Nanobody designs against a bacterial thioesterase

Target thioesterase: MSQPEHLRSDYVHFQPITTRWHDNDLYGHVNNVVYYGFFDSAVNTYLIEVGGLDIHEGEVIGFVVSSSCDYFASIAFPERIEVGLRVSKLGNSSVQYELAIFKQGEDEACAAGRFVHVFVDRASNRPVPIPETLRQALARLLRD

Starting nanobody: EVQLVESGGGLVQAGGSLRLSCVASGIDIEDEIMAWYRQPPGNERDWVATIDDDALNYADSVKGRFTVSRDNAKNTLYLQMNSLEPEDTATYYCWDIDDEIWGQGTLVTVSS

Backbone model:
Amino acid sequence: MSQPEHLRSDYVHFQPITTRWHDNDLYGHVNNVVYYGFFDSAVNTYLIEVGGLDIHEGEVIGFVVSSSCDYFASIAFPERIEVGLRVSKLGNSSVQYELAIFKQGEDEACAAGRFVHVFVDRASNRPVPIPETLRQALARLLRD
Amino acid sequence: EVQLVESGGGLVQAGGSLRLSCVASGIDIEDEIMAWYRQPPGNERDWVATIDDDALNYADSVKGRFTVSRDNAKNTLYLQMNSLEPEDTATYYCWDIDDEIWGQGTLVTVSS
Repeated sequence: MSQPEHLRSDYVHFQPITTRWHDNDLYGHVNNVVYYGFFDSAVNTYLIEVGGLDIHEGEVIGFVVSSSCDYFASIAFPERIEVGLRVSKLGNSSVQYELAIFKQGEDEACAAGRFVHVFVDRASNRPVPIPETLRQALARLLRD
Repeated sequence: EVQLVESGGGLVQAGGSLRLSCVASGIDIEDEIMAWYRQPPGNERDWVATIDDDALNYADSVKGRFTVSRDNAKNTLYLQMNSLEPEDTATYYCWDIDDEIWGQGTLVTVSS
């Protein structure tokens, strides 16, 4: 028996996201392009608040090298949504995030995405090992 | 045991094209997230492109000009480079993005 792929229980961390009037397209639904912004906000909020990422002066930053999204159900302003987040693979310099959008109070995802970060030295753009504090924060999200 | 070997670099006139190859052994590139990086002479290594299953991602500087692809039967990653500019001059590397393995690089020189 197949199991649902994108249930709320499949994710570890949840970031509330505020939808905006301008997020809706002419048909009354959030434009698909805006979904990537929701994912990006959720990942970076976690890295900053839990992982201690210093976006202004830190020597190491996360650089997106891959992103994708599948859409299952529409969302619309002013619905309340959350982005669910987990880590499916944690490499030496890279991390694969699994993401999903849930309407408040619902267990089935409206959309699911995958982001891949490579952590780089800000000055050189060379891939570097994930700093220990960031690695520990990301490790809390691991769920294969 | 695991190796990545780049080839196809060379000297090309601005506006020209080259196709780079990266032959992998010891891994199955179909199962990996693979990337191209480049290092211009005297400068830092920059990300160029990533192939992740069906997802293709490109740096803004190469979008519309470069195409990453792979041939799983030959276990080979490709980078098709069109409309080359002198700023594309660099040593090009393929990389398994789980960051354990780099190739040796292949030099591309774009003359004006």

The site comprised target strands carrying Phe63, Val65, Ser66, Lys89, Ser94, Gln96, Arg114 and Val118, and a loop carrying Ser124 and Pro127. All structures and effects here were computed, and none came from binding measurements. Numbering is sequential along each chain rather than by an antibody scheme. Every substitution was made in the binder, on the template, meaning the best design so far.

1. I97N replaced a CDR3 isoleucine that packed against target Val118 and hydrogen-bonded through its backbone to Ser94. The variant was predicted to engage the target less strongly than the template did. No reliable pose emerged, perhaps because a polar amide suited the valine poorly.

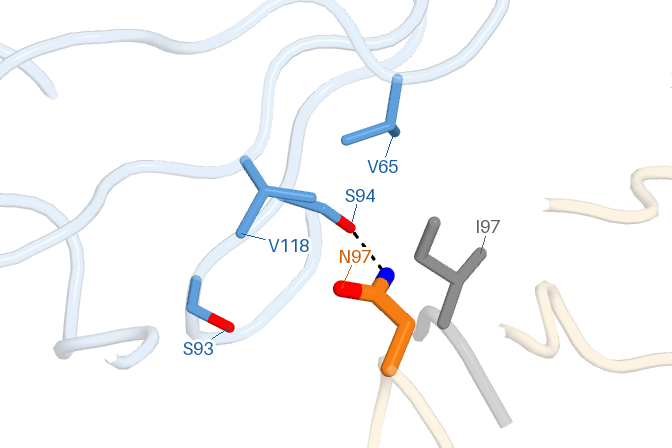
I97N near target Ser94 and Val118, with the old side chain gray, the new one orange and target residues blue. In every panel, a dashed line is a polar contact in that particular model; the text follows the consensus of the predictions, so the two can differ.

2. A55S in CDR2 accompanied I97V and E100D in CDR3. Ala55 had grazed target Ser66, Ile97 had met Ser94 and Val118, and Glu100 had grazed Asn92. The binder was expected to bind about as tightly, and the template stayed. Ser55 only brushed the target, Val97 lost the Val118 packing, and Asp100 hydrogen-bonded to Asn92. Gains and losses may have cancelled.

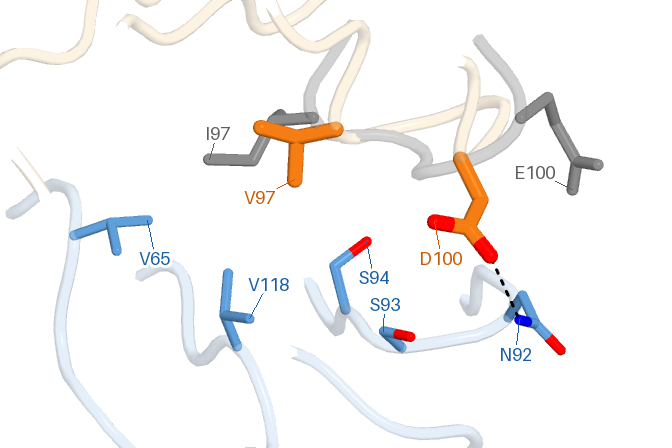
I97V and E100D near target Asn92, Ser94 and Val118.

3. E100D alone shortened the acid that had grazed target Asn92. The model indicated improved binding, and this became the template. Asp100 packed against and hydrogen-bonded to Asn92, although Ile97 lost its backbone bond to Ser94. The shorter chain probably placed the carboxylate better. By inference, A55S and I97V together had offset this gain in design 2.

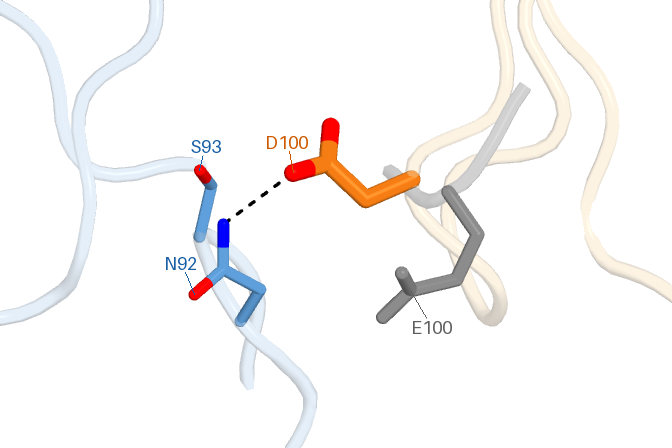
E100D beside target Asn92 and Ser93.

4. N57F replaced a CDR2 asparagine that lay against target Val65 and Ser66 and hydrogen-bonded to the latter. Predicted engagement was weaker than the template's. Phe57 rested on Ser66 and Ser67, but a ring without polar groups probably could not make up for the lost hydrogen bond.

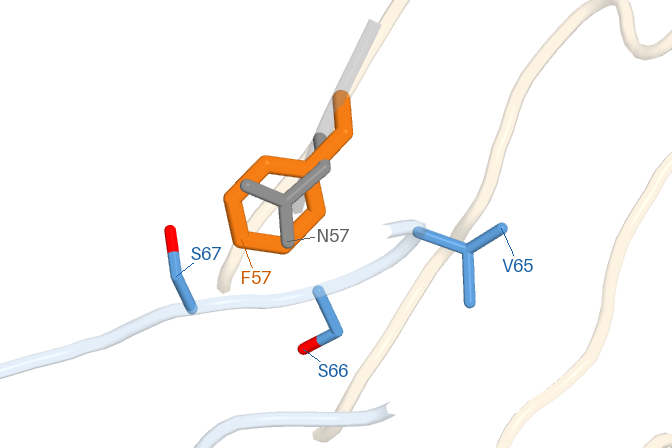
N57F beside target Val65, Ser66 and Ser67.

5. A55N replaced the CDR2 alanine at the fringe of target Ser66. The binder was expected to bind more tightly and became the template, retaining E100D. Asn55 hydrogen-bonded to Ser66 and the Ser67 backbone. Its amide apparently reached partners that neither alanine nor the earlier serine had engaged.

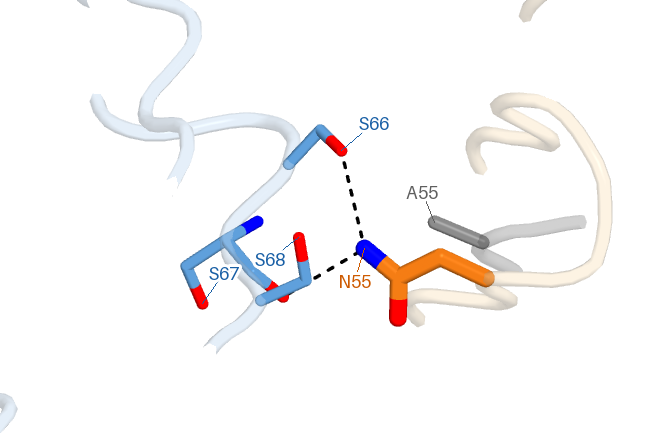
A55N beside target Ser66, Ser67 and Ser68.

6. I97M put a longer, unbranched chain where isoleucine had met target Val118. Modelled binding was severely impaired. Met97 touched Val65 and Val118 and regained the backbone bond to Ser94, but neighboring Asp98 lost its packing on Lys89 and its hydrogen bond to Gln96. Accommodating methionine may have disturbed CDR3.

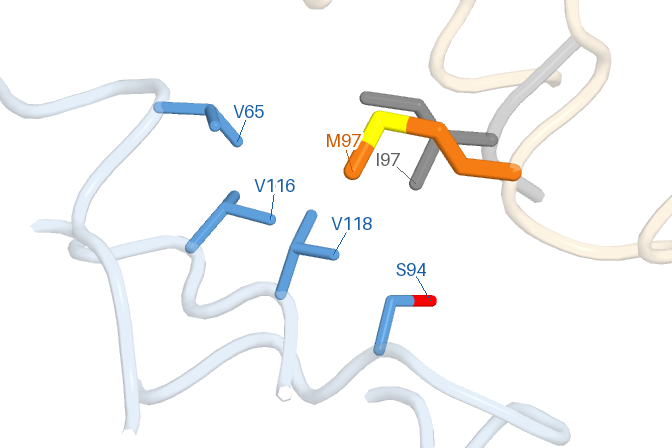
I97M among target Val65, Ser94 and Val118.

7. W95L shrank a CDR3 tryptophan that had spanned target Ser93, Val118 and Pro127. The variant was predicted to engage less strongly than the template. Leu95 reached only Pro127, and the pose shifted, gaining some contacts while binder Ile33, Glu44 and Trp47 lost others. The broad indole had probably helped seat the nanobody.

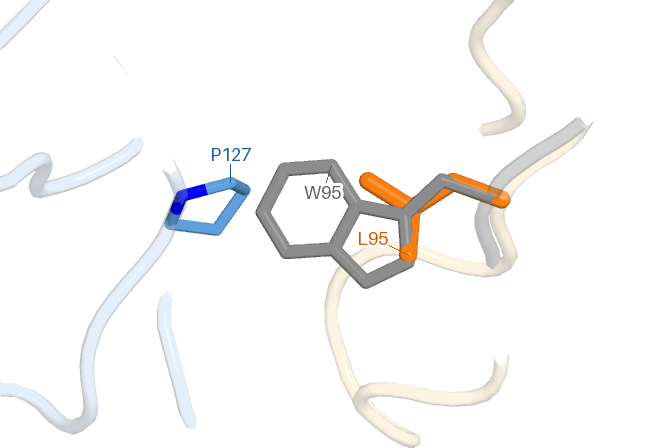
W95L near target Pro127, with the old binder laid onto the new pose.

8. D52S, N57Y and I97L were combined. In CDR2, Asp52 had hydrogen-bonded to target Ser66 and formed a salt bridge with Arg114, and Asn57 had bonded to Ser66 and the Ser67 backbone. Ile97 had rested on Val118. The binder was expected to bind far less tightly. No dependable pose was found; disruption of the CDR2 polar network was a plausible but unisolated cause.

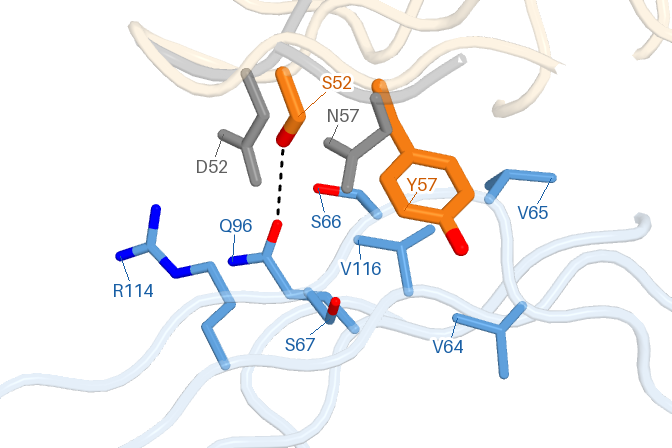
N57Y and D52S near target Ser66, Ser67 and Arg114.

9. T50N, I97L and D98L came together. Thr50 in CDR2 had packed on target Val65 and bonded to its backbone, and Ile97 had touched Val118. Asp98 in CDR3 had formed a salt bridge with Lys89 and a hydrogen bond with Gln96. The model indicated much poorer binding, with no credible pose. Leucine could not supply the Asp98 charge, though any of the substitutions might have contributed.

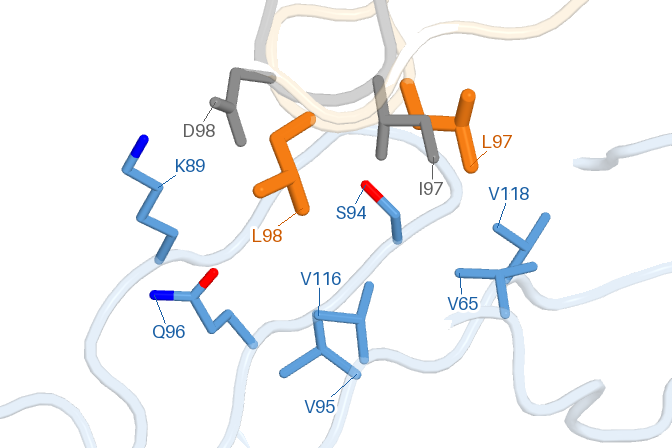
D98L and I97L near target Lys89, Gln96 and Val118.

10. D52P, D98R and D99S removed the acids paired with target Arg114 and Lys89, along with CDR3 Asp99, which had no steady partner. Predicted engagement fell far below the template's, and the pose was uncertain. Lost salt bridges, an arginine near Lys89 and a backbone-constraining proline were all possible reasons.

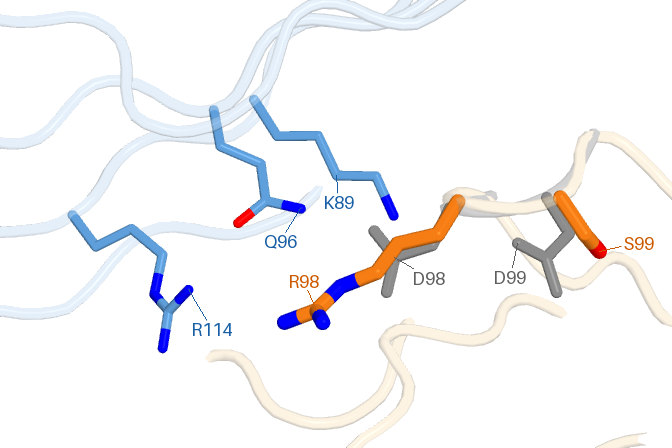
D98R and D99S near target Lys89, Gln96 and Arg114, with the variant laid onto the earlier pose.

11. I33F enlarged a CDR1 residue that had packed against target Gln96 and Val116. The binder was expected to bind much less tightly. It found no convincing pose, suggesting that the rigid ring was too bulky for this space.

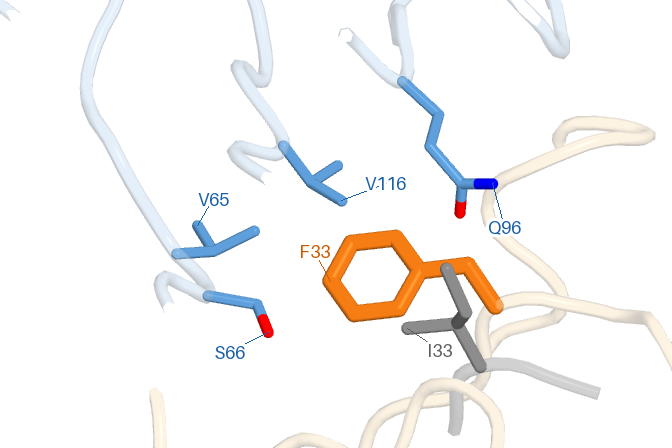
I33F near target Gln96 and Val116.

12. E30S and I33L in CDR1 accompanied D53G in CDR2. Glu30 had no steady contact, Ile33 had touched target Gln96 and Val116, and Asp53 had formed a salt bridge with Arg114. Modelled binding improved, and all three substitutions entered the template. Leu33 kept the same partners, Ser30 and Gly53 made no lasting contacts, and Asp52 gained packing on Ser66. Glycine may have let CDR2 settle, but the contacts did not clearly explain the gain, and no substitution was isolated.

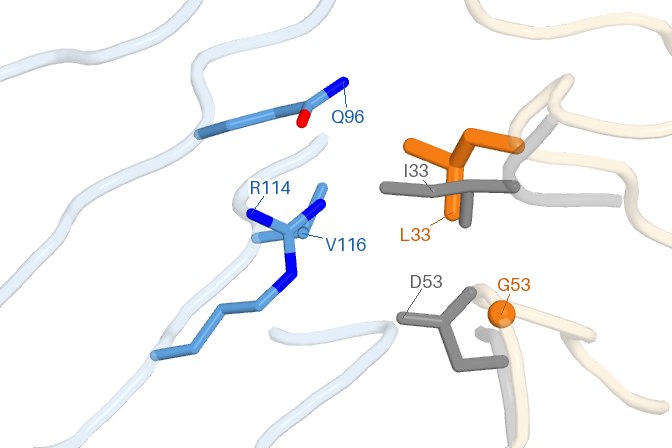
I33L and D53G near target Gln96, Arg114 and Val116.

13. D100L replaced the CDR3 aspartate bonded to target Asn92. The variant was predicted to engage far less strongly than the template. No reliable pose remained. Leucine is similar in size but its side chain cannot hydrogen-bond, so the position seemed to need a well-placed polar group.

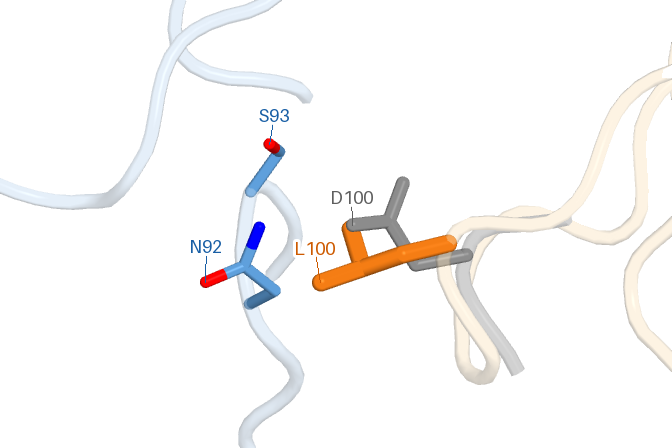
D100L near target Asn92 and Ser93, with the variant laid onto the earlier pose.

14. L33N, D52Q and N55Q were combined. Leu33 had packed on target Gln96 and Val116, Asp52 had engaged Ser66 and Arg114, and Asn55 had bonded to Ser66 and Ser67. Much looser binding was expected. Asn33 and Gln52 hydrogen-bonded to Gln96, but the Val116 packing and Arg114 salt bridge vanished, and Gln55 merely skimmed the serines. Binder Asn57 and Asp98 also lost hydrogen bonds. The new bonds apparently could not repay these losses.

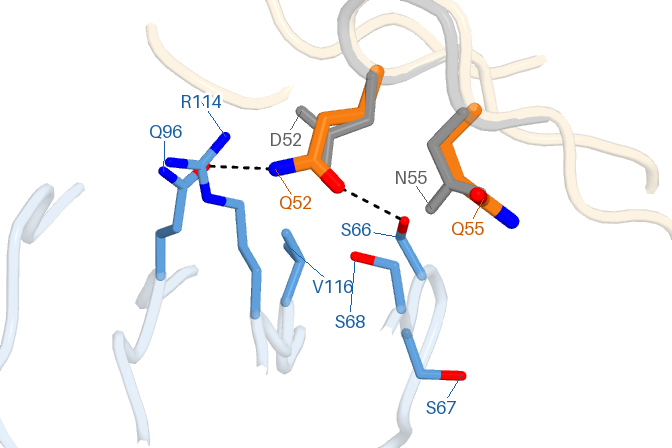
D52Q and N55Q near target Ser66, Ser67, Gln96 and Arg114.

15. T50W, D52W and D98L replaced the threonine on target Val65 and the acids paired with Arg114 and Lys89. The model indicated greatly impaired binding. In a different pose, Trp50 lay against Phe63, Val65 and Pro127, Trp52 against Val65, and Leu98 against Lys89 and Val116. The added bulk probably forced the move, and nonpolar contact did not appear to compensate for the salt bridges.

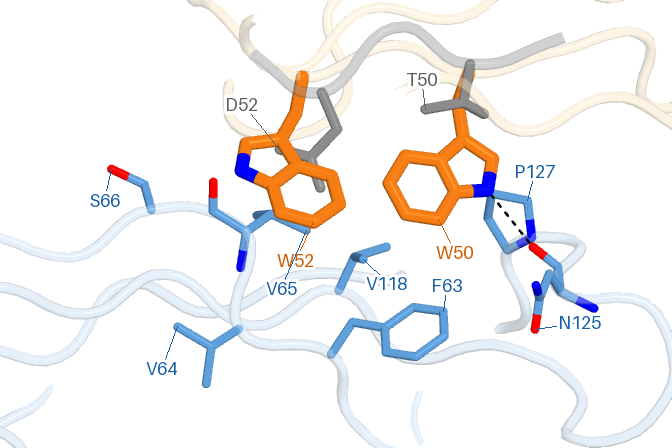
T50W and D52W near target Phe63, Val65 and Pro127, with the old binder laid onto the new pose.

16. T50F, I97N and D100Y altered the residues facing target Val65, Val118 and Asn92, respectively. Predicted engagement was far weaker than the template's, without a trustworthy pose. I97N had already been unfavorable alone, and the rings may have added crowding.

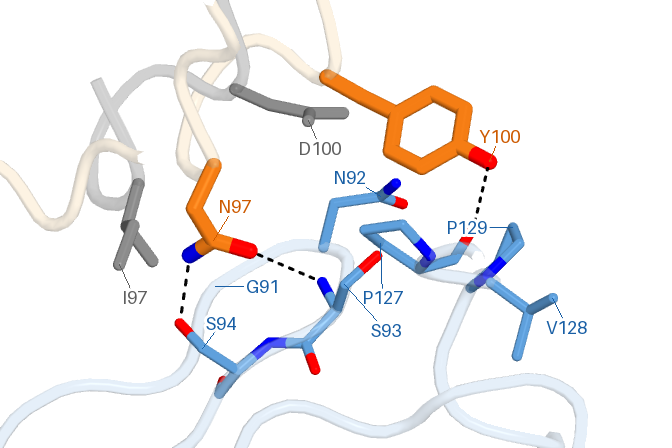
I97N and D100Y near target Asn92, Ser94 and Pro127.

17. I97K placed a long, positive side chain where isoleucine had touched target Val118. The binder was expected to bind far less tightly, and no firm pose emerged. The charge probably suited neither the valine nor nearby Lys89.

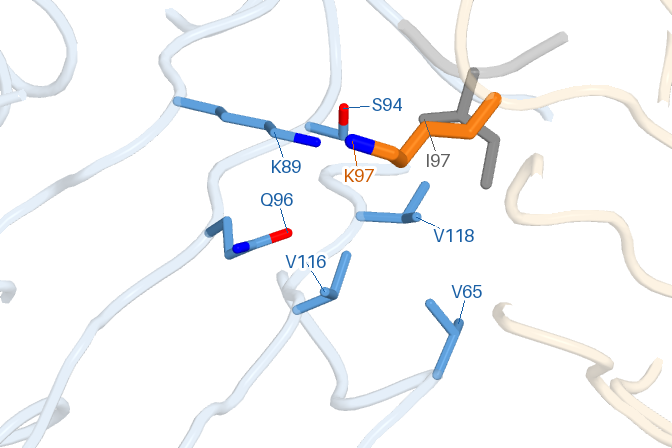
I97K near target Lys89, Val116 and Val118.

Design 12 was the best overall, carrying E30S, I33L, D53G, A55N and E100D. Its predicted binding was far better than that of the starting nanobody, although the modelled interface was only moderately certain.

Final nanobody: EVQLVESGGGLVQAGGSLRLSCVASGIDISDELMAWYRQPPGNERDWVATIDGDNLNYADSVKGRFTVSRDNAKNTLYLQMNSLEPEDTATYYCWDIDDDIWGQGTLVTVSS

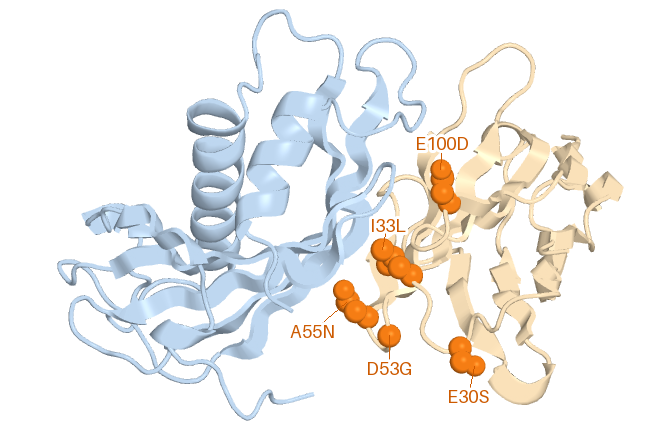
The final complex, with the target pale blue, the binder pale orange and side chains differing from the start as orange spheres.

The predictions favored short polar side chains along the target's serine-rich strand: binder Asn55 and Asn57 at Ser66 and Ser67, with Thr50 at Val65. They favored aspartates at binder positions 52, 98 and 100, facing target Arg114, Lys89 and Asn92, although 52 and 98 were only changed in combinations. The salt bridge from position 53 appeared dispensable.

Nonpolar contacts called for a close fit: leucine or isoleucine at binder position 33 against target Gln96 and Val116, Ile97 against Val118, and Trp95 across Val118 and Pro127. Framework Tyr37, Trp47 and Trp102 covered Pro127, Phe63 and Val65 but were never varied. The predictions argued against aromatic rings at 33 or 57, a smaller residue at 95, polar or longer chains at 97, leucine at 100, and trading polar pairings for hydrophobic bulk.